# Substitutions in an antibody Fv modelled against an ArsR family transcriptional regulator

Target, an ArsR family transcriptional regulator (possibly one domain of it): MNDYKNQILEILKNSEQPMDVEKIREAAGIGNWNTALKHLLELKLQGIIEGQKTTKSWVFWIKKEASER

Starting Fv: VH: EVQLVESGGALVQPGRSLRLSCAASGFTDSSGSRHWVRQAPGKGLEWVSGITSRGIVTGYADSVKGRFTISRDNAKNSLYLQVNSLRAEDTALYYCVKEDHGFDEDSYEIVVVRYWGQGTLVTVSS VL: DIVMTQFPLSLPVTPGEPASISCRSSQSLLFFEDFSFVDWYLQKPGQSPQLLIYLLPGRASGVPDRFSGSGSGTDFTLKISRVEAEDVGVYYCMQDDDTYTFGQGTRLEIK

Predicted structure:
């Protein structure tokens, strides 16, 4: 379980663009959509990642700190 | 209108192989996961295998791992289950199922197992 | 391995009376806030399963409001406020937290 959150964070750290749930779950090896979404929502609630609901799907990313902007 | 039609079920001897197919039509779902669920005669439901939209993540029940292989052909809108080394306990009606988004517009964007086919019967008997 | 245990396995009811089916998981199925990784299905005689409740307590489209789901942590319930003859069949709970496991089924029948 905790391995999924770590895998999601590594995927998002290495991504140059916001990613949708389908791409994240496939990159993290998570077969269940709702399981991936749970971890993403928890990370967002904790302020560790950002997320935005679009008309098609949620997209998620790691905010870049000022030193990276 | 979503339709799922399974085929490939047959009466076979133990140790033989079959390829189950599921033709799908009428869907535009981007979530994409599909599954096989089986039901032995007079018994309950058992999840067998699942596959994500591009086939990158697959999963199998322990009872079939190493013997069954799920695959999909998105160009043909088809799902497959290669069932090898069949045993008597694999006798079942095999359902093709498909996920889609849920119905609550104001909540999280979740998915559900929404569509079921009618099943294709595999009978493994000496 | 998450185990889903249903009870009762057989539930005779009189039409018009309420019915309640329980499902217990071997570990917590919390999705987020008040939602759980639990779905409920009805398989009517001779038919494929049909979804009743998803990501408990969500009710699927077209399912009558006499069906409702509730539960917390590891204990989940499907309730039918007034049983009708068309409700006969086998009810399954299913967990979908990462993997997928069905309960054994509860046969609801008119007595």
């Amino acid at each position: 379980m905790n391995d999924y959150k770590n895998q999601i964070l590594e995927i998002l750290k290495n991504s140059e663009q916001p990613m949708d749930v389908e791409k994240i779950r496939e990159a993290a090896g998570i077969g269940n959509w709702n399981t991936a979404l749970k971890h993403l929502l928890e990370l967002k609630l904790q302020g560790i990642i950002e997320g935005q609901k679009t008309t098609k799907s949620w997209v998620f990313w790691i905010k870049k700190e000022a030193s990276e902007r | 209108e979503v339709q799922l039609v399974e085929s490939g079920g047959a009466l076979v001897q133990p140790g033989r192989s079959l390829r189950l197919s599921c033709a799908a039509s009428g869907f535009t779902d981007s979530s994409g996961s599909r599954h096989w669920v089986r039901q032995a005669p007079g018994k309950g439901l058992e999840w067998v295998s699942g596959i994500t939209s591009r086939g990158i993540v697959t999963g199998y029940a322990d009872s079939v791992k190493g013997r069954f292989t799920i695959s999909r052909d998105n160009a043909k809108n088809s799902l497959y289950l290669q069932v090898n080394s069949l045993r008597a306990e694999d006798t079942a009606l095999y359902y093709c199922v498909k996920e889609d988004h849920g119905f609550d517009e104001d909540s999280y964007e979740i998915v559900v197992v929404r569509y079921w086919g009618q099943g294709t019967l595999v009978t493994v008997s000496s | 391995d998450i185990v889903m245990t249903q009870f009762p396995l057989s539930l005779p009811v009189t039409p018009g009376e309420p019915a309640s089916i329980s499902c217990r998981s071997s570990q917590s199925l919390l999705f987020f806030e008040d939602f759980s990784f639990v779905d409920w299905y009805l398989q009517k005689p001779g038919q494929s399963p049909q979804l009743l409740i998803y990501l408990l307590p969500g009710r699927a489209s077209g399912v009558p409001d006499r069906f409702s789901g509730s539960g917390s942590g590891t204990d989940f319930t499907l309730k039918i406020s007034r049983v009708e003859a068309e409700d006969v069949g086998v009810y399954y709970c299913m967990q979908d937290d990462d993997t997928y496991t069905f309960g054994q089924g509860t046969r609801l029948e008119i007595k």

The site comprised a helical stretch around E22, R25 and E26, a loop from G29 to N32, a helical face from W33 to E42, and the strands and loop from K53 to W58. All structures, and all gains, losses and neutral effects, were computed rather than measured.

Numbering is sequential along each chain. Binder residues carry a VH or VL label, and unlabelled residues belong to the target. Each round was compared with the working design, the best up to that point.

## Round 1: VH S33->M/R54->F/V57->S and VL F31->H

Judged against the working design, this variant's predicted hold was far looser. No reliable pose emerged. Originally, VH S33 hydrogen-bonded to R25, VH R54 formed a salt bridge with E26, VH V57 lay against E26, G29 and G31, and VL F31 covered N34, L37 and K38. Any of these could have mattered.

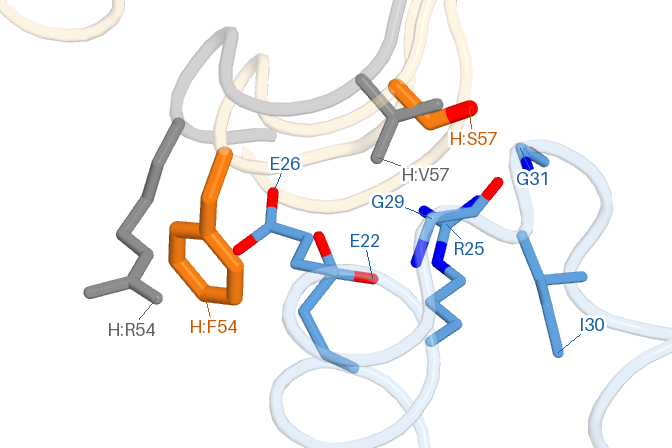
VH V57->S/R54->F overlaid on the earlier pose near R25, E26 and G29, with old side chains gray, new ones orange and target residues blue. Throughout, dashed lines are the polar contacts of just the one model drawn; some don't hold up in repeat predictions, and the text doesn't count them.

## Round 2: VH S31->D

With this substitution, predicted binding suffered. The CDR-H1 serine had grazed E22 and R25, whereas aspartate made no lasting contact, and VL F32 lost its packing on E42. A carboxylate near E22 may have been repelled.

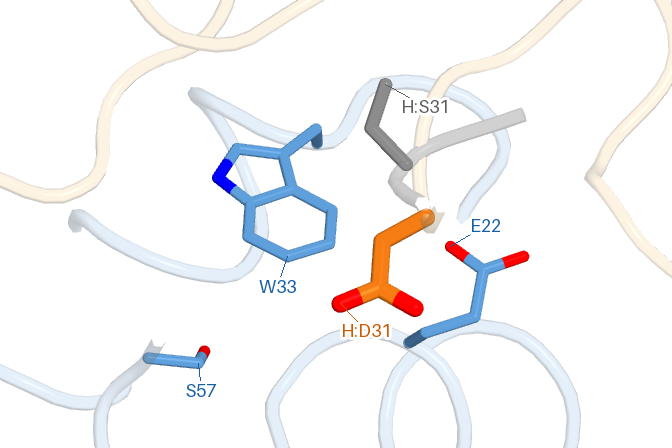
VH S31->D with target E22, W33 and S57.

## Round 3: VH I110->M

With methionine in place, the binder was predicted to match the working design, which was retained. This CDR-H3 position exchanged packing on N34 for packing on W33 and L37, suggesting room for different hydrophobic shapes.

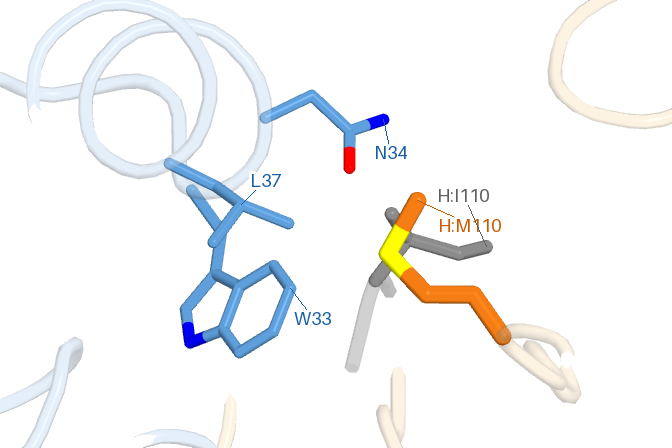
VH I110->M near W33, N34 and L37, with the old binder overlaid on the new pose.

## Round 4: VH V57->I

VH V57->I weakened predicted binding. No dependable pose was found. Valine had rested against E26 and the glycines G29 and G31, where a close approach to the backbone may have left little space for another carbon.

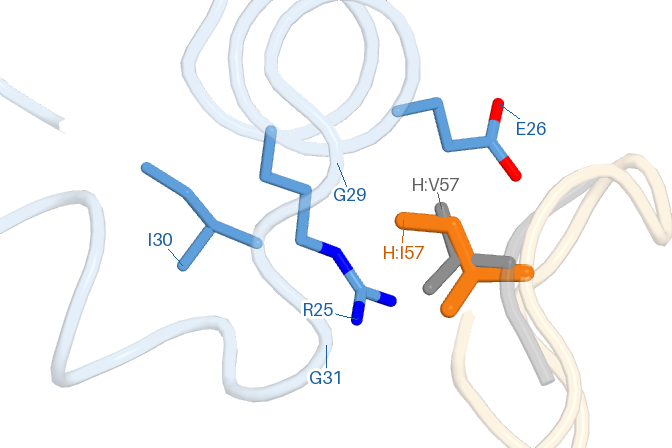
VH V57->I beside E26, G29 and G31.

## Round 5: VH T52->I

Predicted binding moved sharply downward. The CDR-H2 threonine had contacted R25 and E26 and hydrogen-bonded to the latter. Isoleucine, which gave no convincing pose, is larger and lacks the hydroxyl that probably suited this carboxylate.

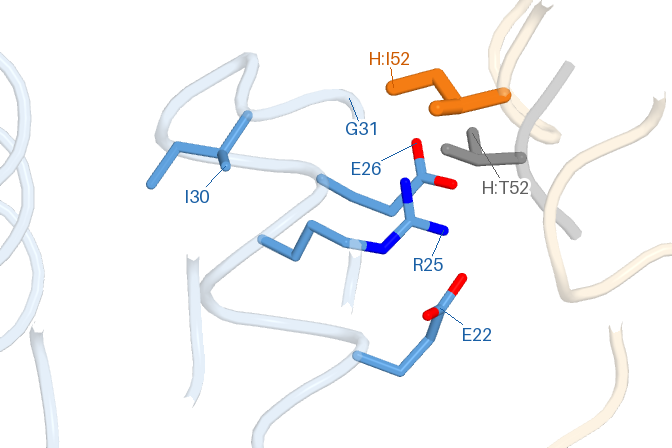
VH T52->I beside R25 and E26.

## Round 6: VH S31->T/T52->V and VL F31->R/L55->M

The model estimated that these substitutions greatly diminished binding. The pose was unresolved. VH S31 and VL L55 had been peripheral, so likelier causes were the missing hydroxyl at VH 52 or an arginine replacing the VL F31 ring near positively charged K38.

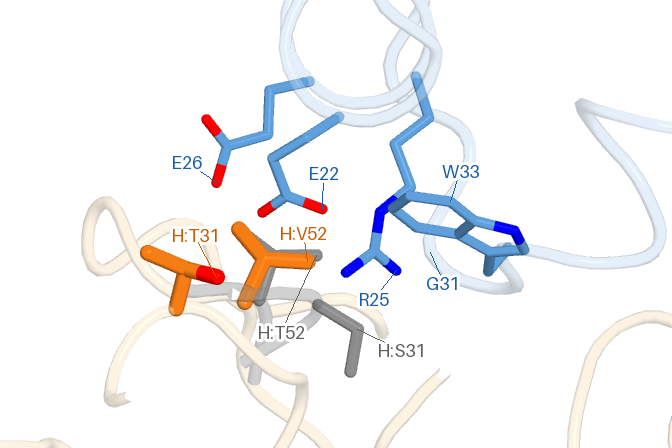
VH T52->V/S31->T overlaid on the earlier pose near E22, R25 and E26.

## Round 7: VH E109->M and VL F32->W

The variant's predicted hold was neither firmer nor looser, and it was not adopted. VH E109 had hydrogen-bonded to W33 and the W58 backbone, while methionine only packed against K56 and S57. In CDR-L1, tryptophan preserved the contacts with L41, E42 and L45, so the larger ring apparently added little.

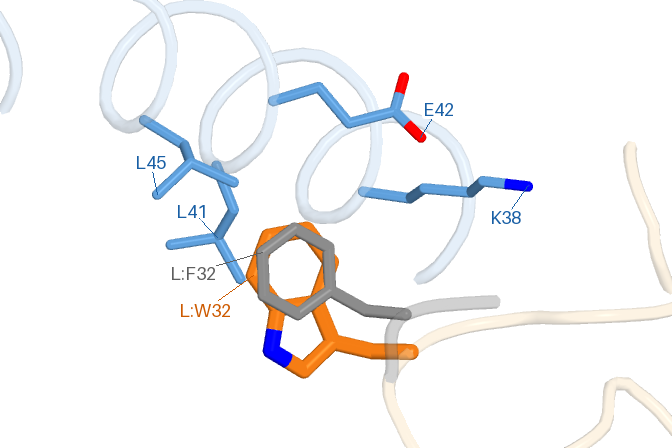
VL F32->W with K38, L41, E42 and L45.

## Round 8: VH I110->V and VL L30->Y/F32->R/L55->F

For this combination, modelled binding suffered. VH V110 still met N34, but VL Y30 lost the backbone hydrogen bond to K38, VL R32 only brushed L45, and VL F55 made no steady contact. VL F31 also left N34 and L37. New CDR-L3 bonds, including a salt bridge from VL D97 to K38, apparently could not offset the weakened CDR-L1 packing.

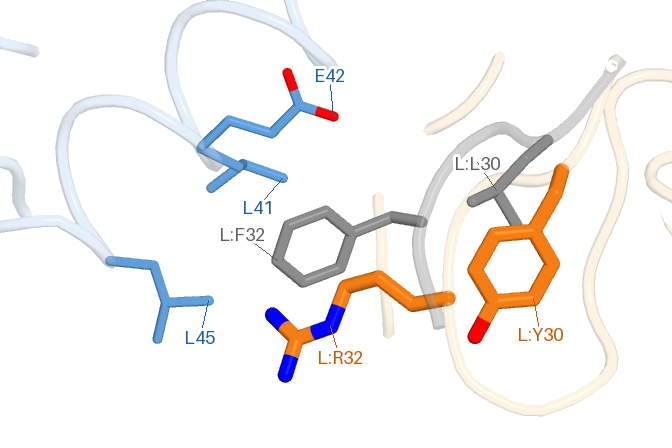
VL F32->R/L30->Y near L41, E42 and L45.

## Round 9: VL F31->L

With leucine in place, the binder was predicted to underperform the working design. Its pose was uncertain. Leucine is also hydrophobic, which suggested that spanning N34, L37 and K38 depended on the breadth of the phenyl ring.

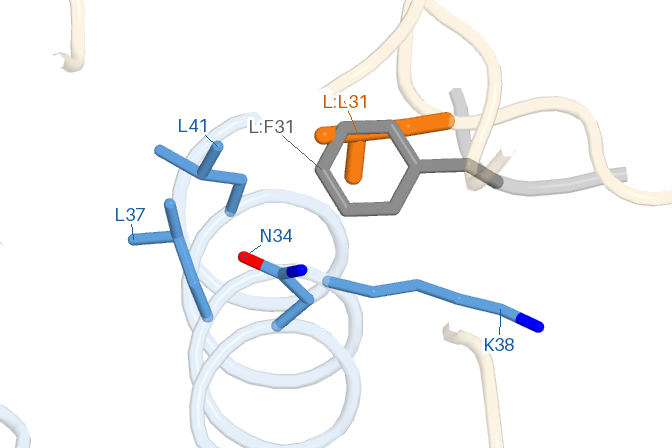
VL F31->L with N34, L37 and K38.

## Round 10: VH V57->T

VH V57->T greatly weakened predicted binding. No trustworthy pose remained. Threonine has nearly valine's shape, so polarity was the probable liability against E26, G29 and G31. Together with round 4, this implied a need for a compact, nonpolar side chain.

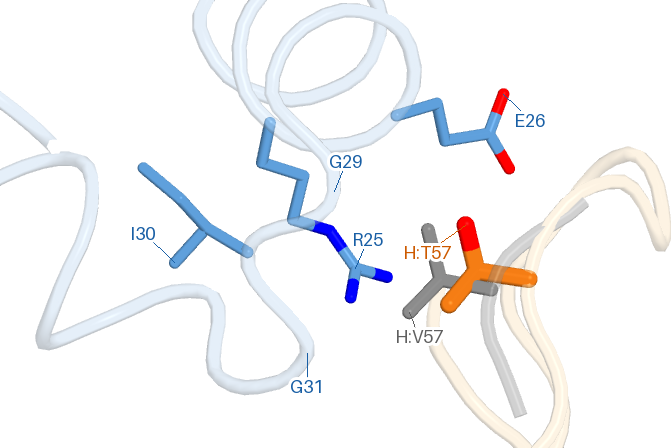
VH V57->T beside E26, G29 and G31.

## Round 11: VH T52->S and VL F32->I

Predicted binding moved upward, and this variant became the working design. VH S52 kept the hydrogen bond to E26 while giving up R25, consistent with the hydroxyl being the essential feature. VL I32 retained L41 and E42 and traded L45 for K38. Elsewhere, VL D97 bonded to T35, VL D98 bonded to the G31 backbone and VH Y108 reached W58, although VH V57 lost G31. Neither substitution could be credited alone.

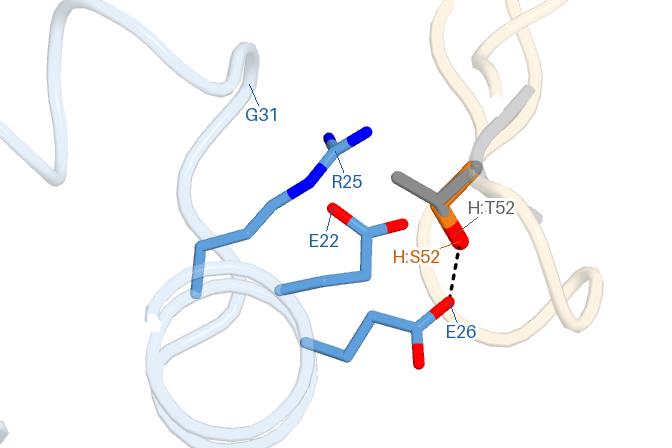
VH T52->S beside R25 and E26.

## Round 12: VH G55->E and VL Y100->V

The model estimated that this pair severely diminished binding. It could not place the variant reliably. VH G55 had sat at the edge of E26, where glutamate could introduce repulsion or strain the loop, and valine may have been too short to replace VL Y100 against N32.

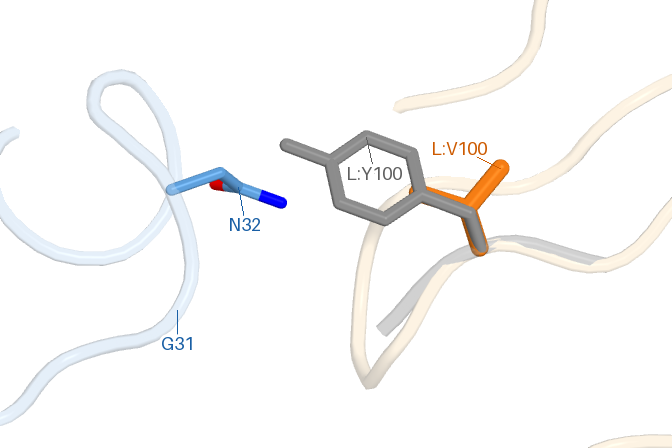
VL Y100->V overlaid on the earlier pose near G31 and N32.

## Round 13: VH F103->G/S107->T and VL I32->M/T99->E

Relative to the working design, the predicted hold was looser. Glycine removed the packing of VH F103 on K53, and VL M32 contacted L45 instead of K38, L41 and E42. VH T107 and VL E99 gained backbone hydrogen bonds to K53 and N32, respectively. Lost packing, including VH H101 on W33 and VH Y108 on W58, may have outweighed these gains.

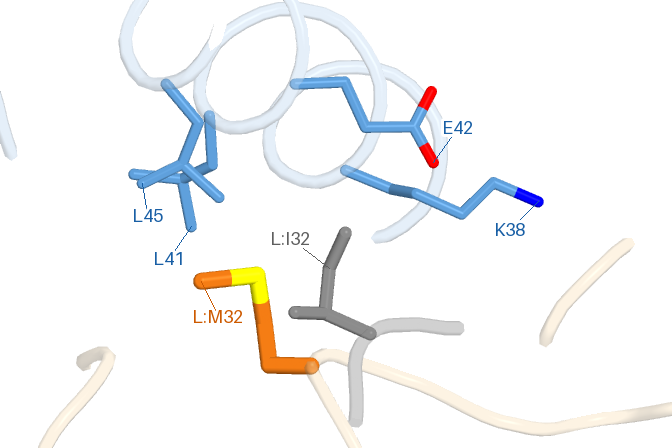
VL I32->M with K38, L41, E42 and L45.

## Round 14: VH Y108->V/I110->L/V111->N and VL D97->L

Here, computed binding suffered. VH V108 gave up packing on W58 for a backbone bond to K53, VH L110 added W33 to its L37 contact, and VH 111 remained disengaged. VL L97 bonded to T35 through its backbone and packed on K38, while VL F31 and VL I32 both lost K38. This disturbance of CDR-L1 was one possible cause.

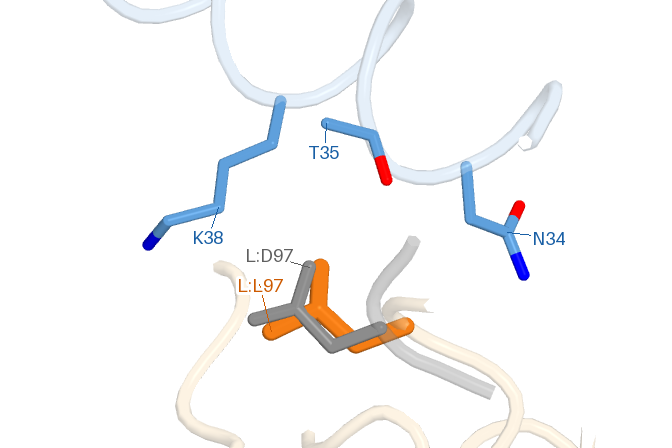
VL D97->L near N34, T35 and K38, with the old binder overlaid on the new pose.

## Round 15: VL D96->F

With phenylalanine in place, the binder was predicted to outbind the working design by a wide margin, and the substitution was carried forward. The CDR-L3 aspartate had only skimmed N32, N34 and T35, whereas the ring packed against N34. Replacing a poorly paired charge with nonpolar surface plausibly helped. VH E109 also gained a salt bridge to K53, although packing on W33, L37 and W58 was lost, so the contacts only partly explained the size of the gain.

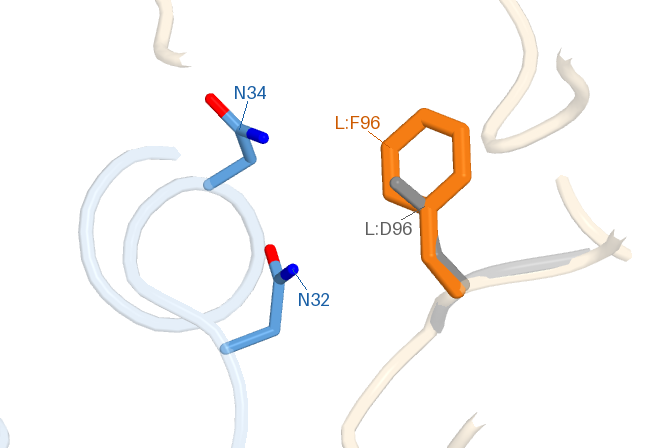
VL D96->F beside N32 and N34.

## Round 16: VH E109->P and VL D98->Y

This pair markedly weakened predicted binding. Proline removed the salt bridge and packing with K53 and may have constrained CDR-H3. VL Y98 packed on Y4 and T35 and made a backbone bond to N32, but lacked the aspartate's hydrogen bonds to Y4, G31 and T35. The added bulk seemed a poor substitute for this polar network, though the two effects were not separated.

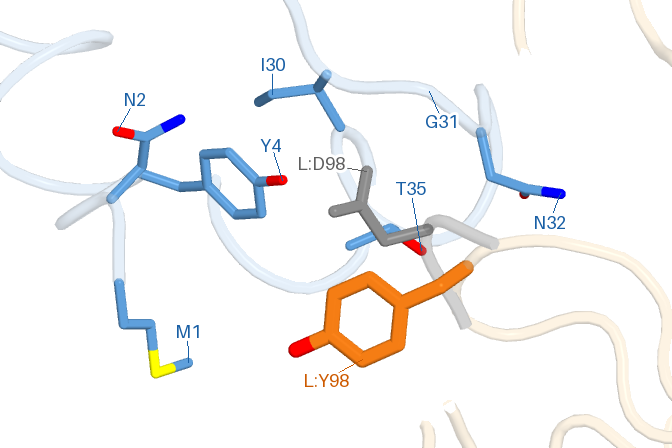
VL D98->Y with Y4, G31, N32 and T35.

## Round 17: VH I56->S/S107->A/E109->N and VL F35->M

Predicted binding shifted upward, and all four substitutions were kept. VH N109 gave up the salt bridge but packed against K53, K56 and S57 and hydrogen-bonded to the T54 and S57 backbone, a role suited to an amide. VH A107 gained a backbone bond to K53. VH S56 largely withdrew from E26, while VL 35 stayed out of contact. VH Y108 also reached L41. Closer pairing with the target loop was a plausible, but not isolated, explanation.

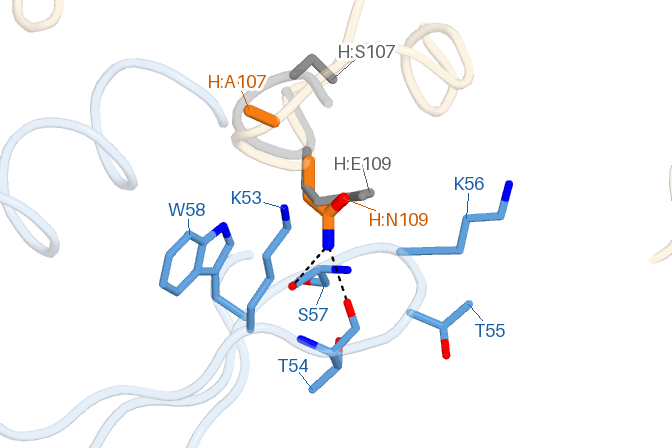
VH E109->N/S107->A with the target segment from K53 to W58.

## The resulting design

The round 17 variant was the best overall, with a confidently modelled interface and far stronger predicted binding than the start. It carried VH T52->S/I56->S/S107->A/E109->N and VL F32->I/F35->M/D96->F.

Final Fv: VH: EVQLVESGGALVQPGRSLRLSCAASGFTDSSGSRHWVRQAPGKGLEWVSGISSRGSVTGYADSVKGRFTISRDNAKNSLYLQVNSLRAEDTALYYCVKEDHGFDEDAYNIVVVRYWGQGTLVTVSS VL: DIVMTQFPLSLPVTPGEPASISCRSSQSLLFIEDMSFVDWYLQKPGQSPQLLIYLLPGRASGVPDRFSGSGSGTDFTLKISRVEAEDVGVYYCMQFDDTYTFGQGTRLEIK

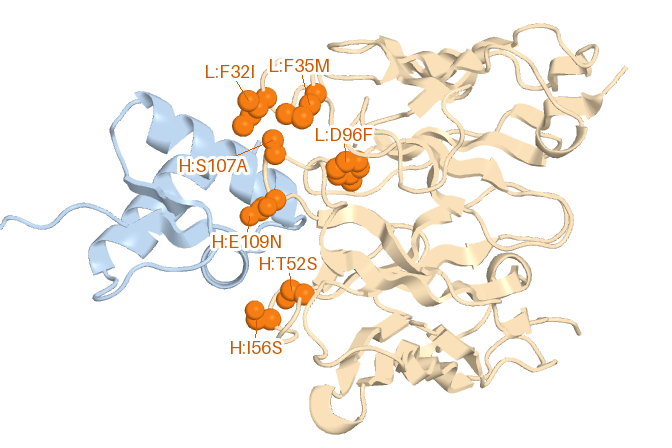
The final complex, with the target pale blue, the binder pale orange and side chains differing from the start as orange spheres.

## What the target wants from a binder

Around E22 and E26, the predictions favored a small hydroxyl side chain at VH 52 and valine at VH 57, alongside the retained hydrogen bonds of VH S53 and salt bridge of VH R54. They disfavored nonpolar replacements at VH 52, larger or polar residues at VH 57, and aspartate at VH 31.

Along N34 to L41, they favored phenylalanine at VL 31 and hydrophobic packing from VL 32 and VH 110, both of which tolerated some variation. Phenylalanine at VL 96 gave the clearest single gain, although it was not among the final model's steady contacts.

The flanking loops were best matched by polar groups: VL D98 and VL Y100 near Y4, G31 and N32, and VH N109 along K53 to S57. Variants that gained backbone hydrogen bonds while shedding CDR-L1 packing on the helix were predicted to bind less well.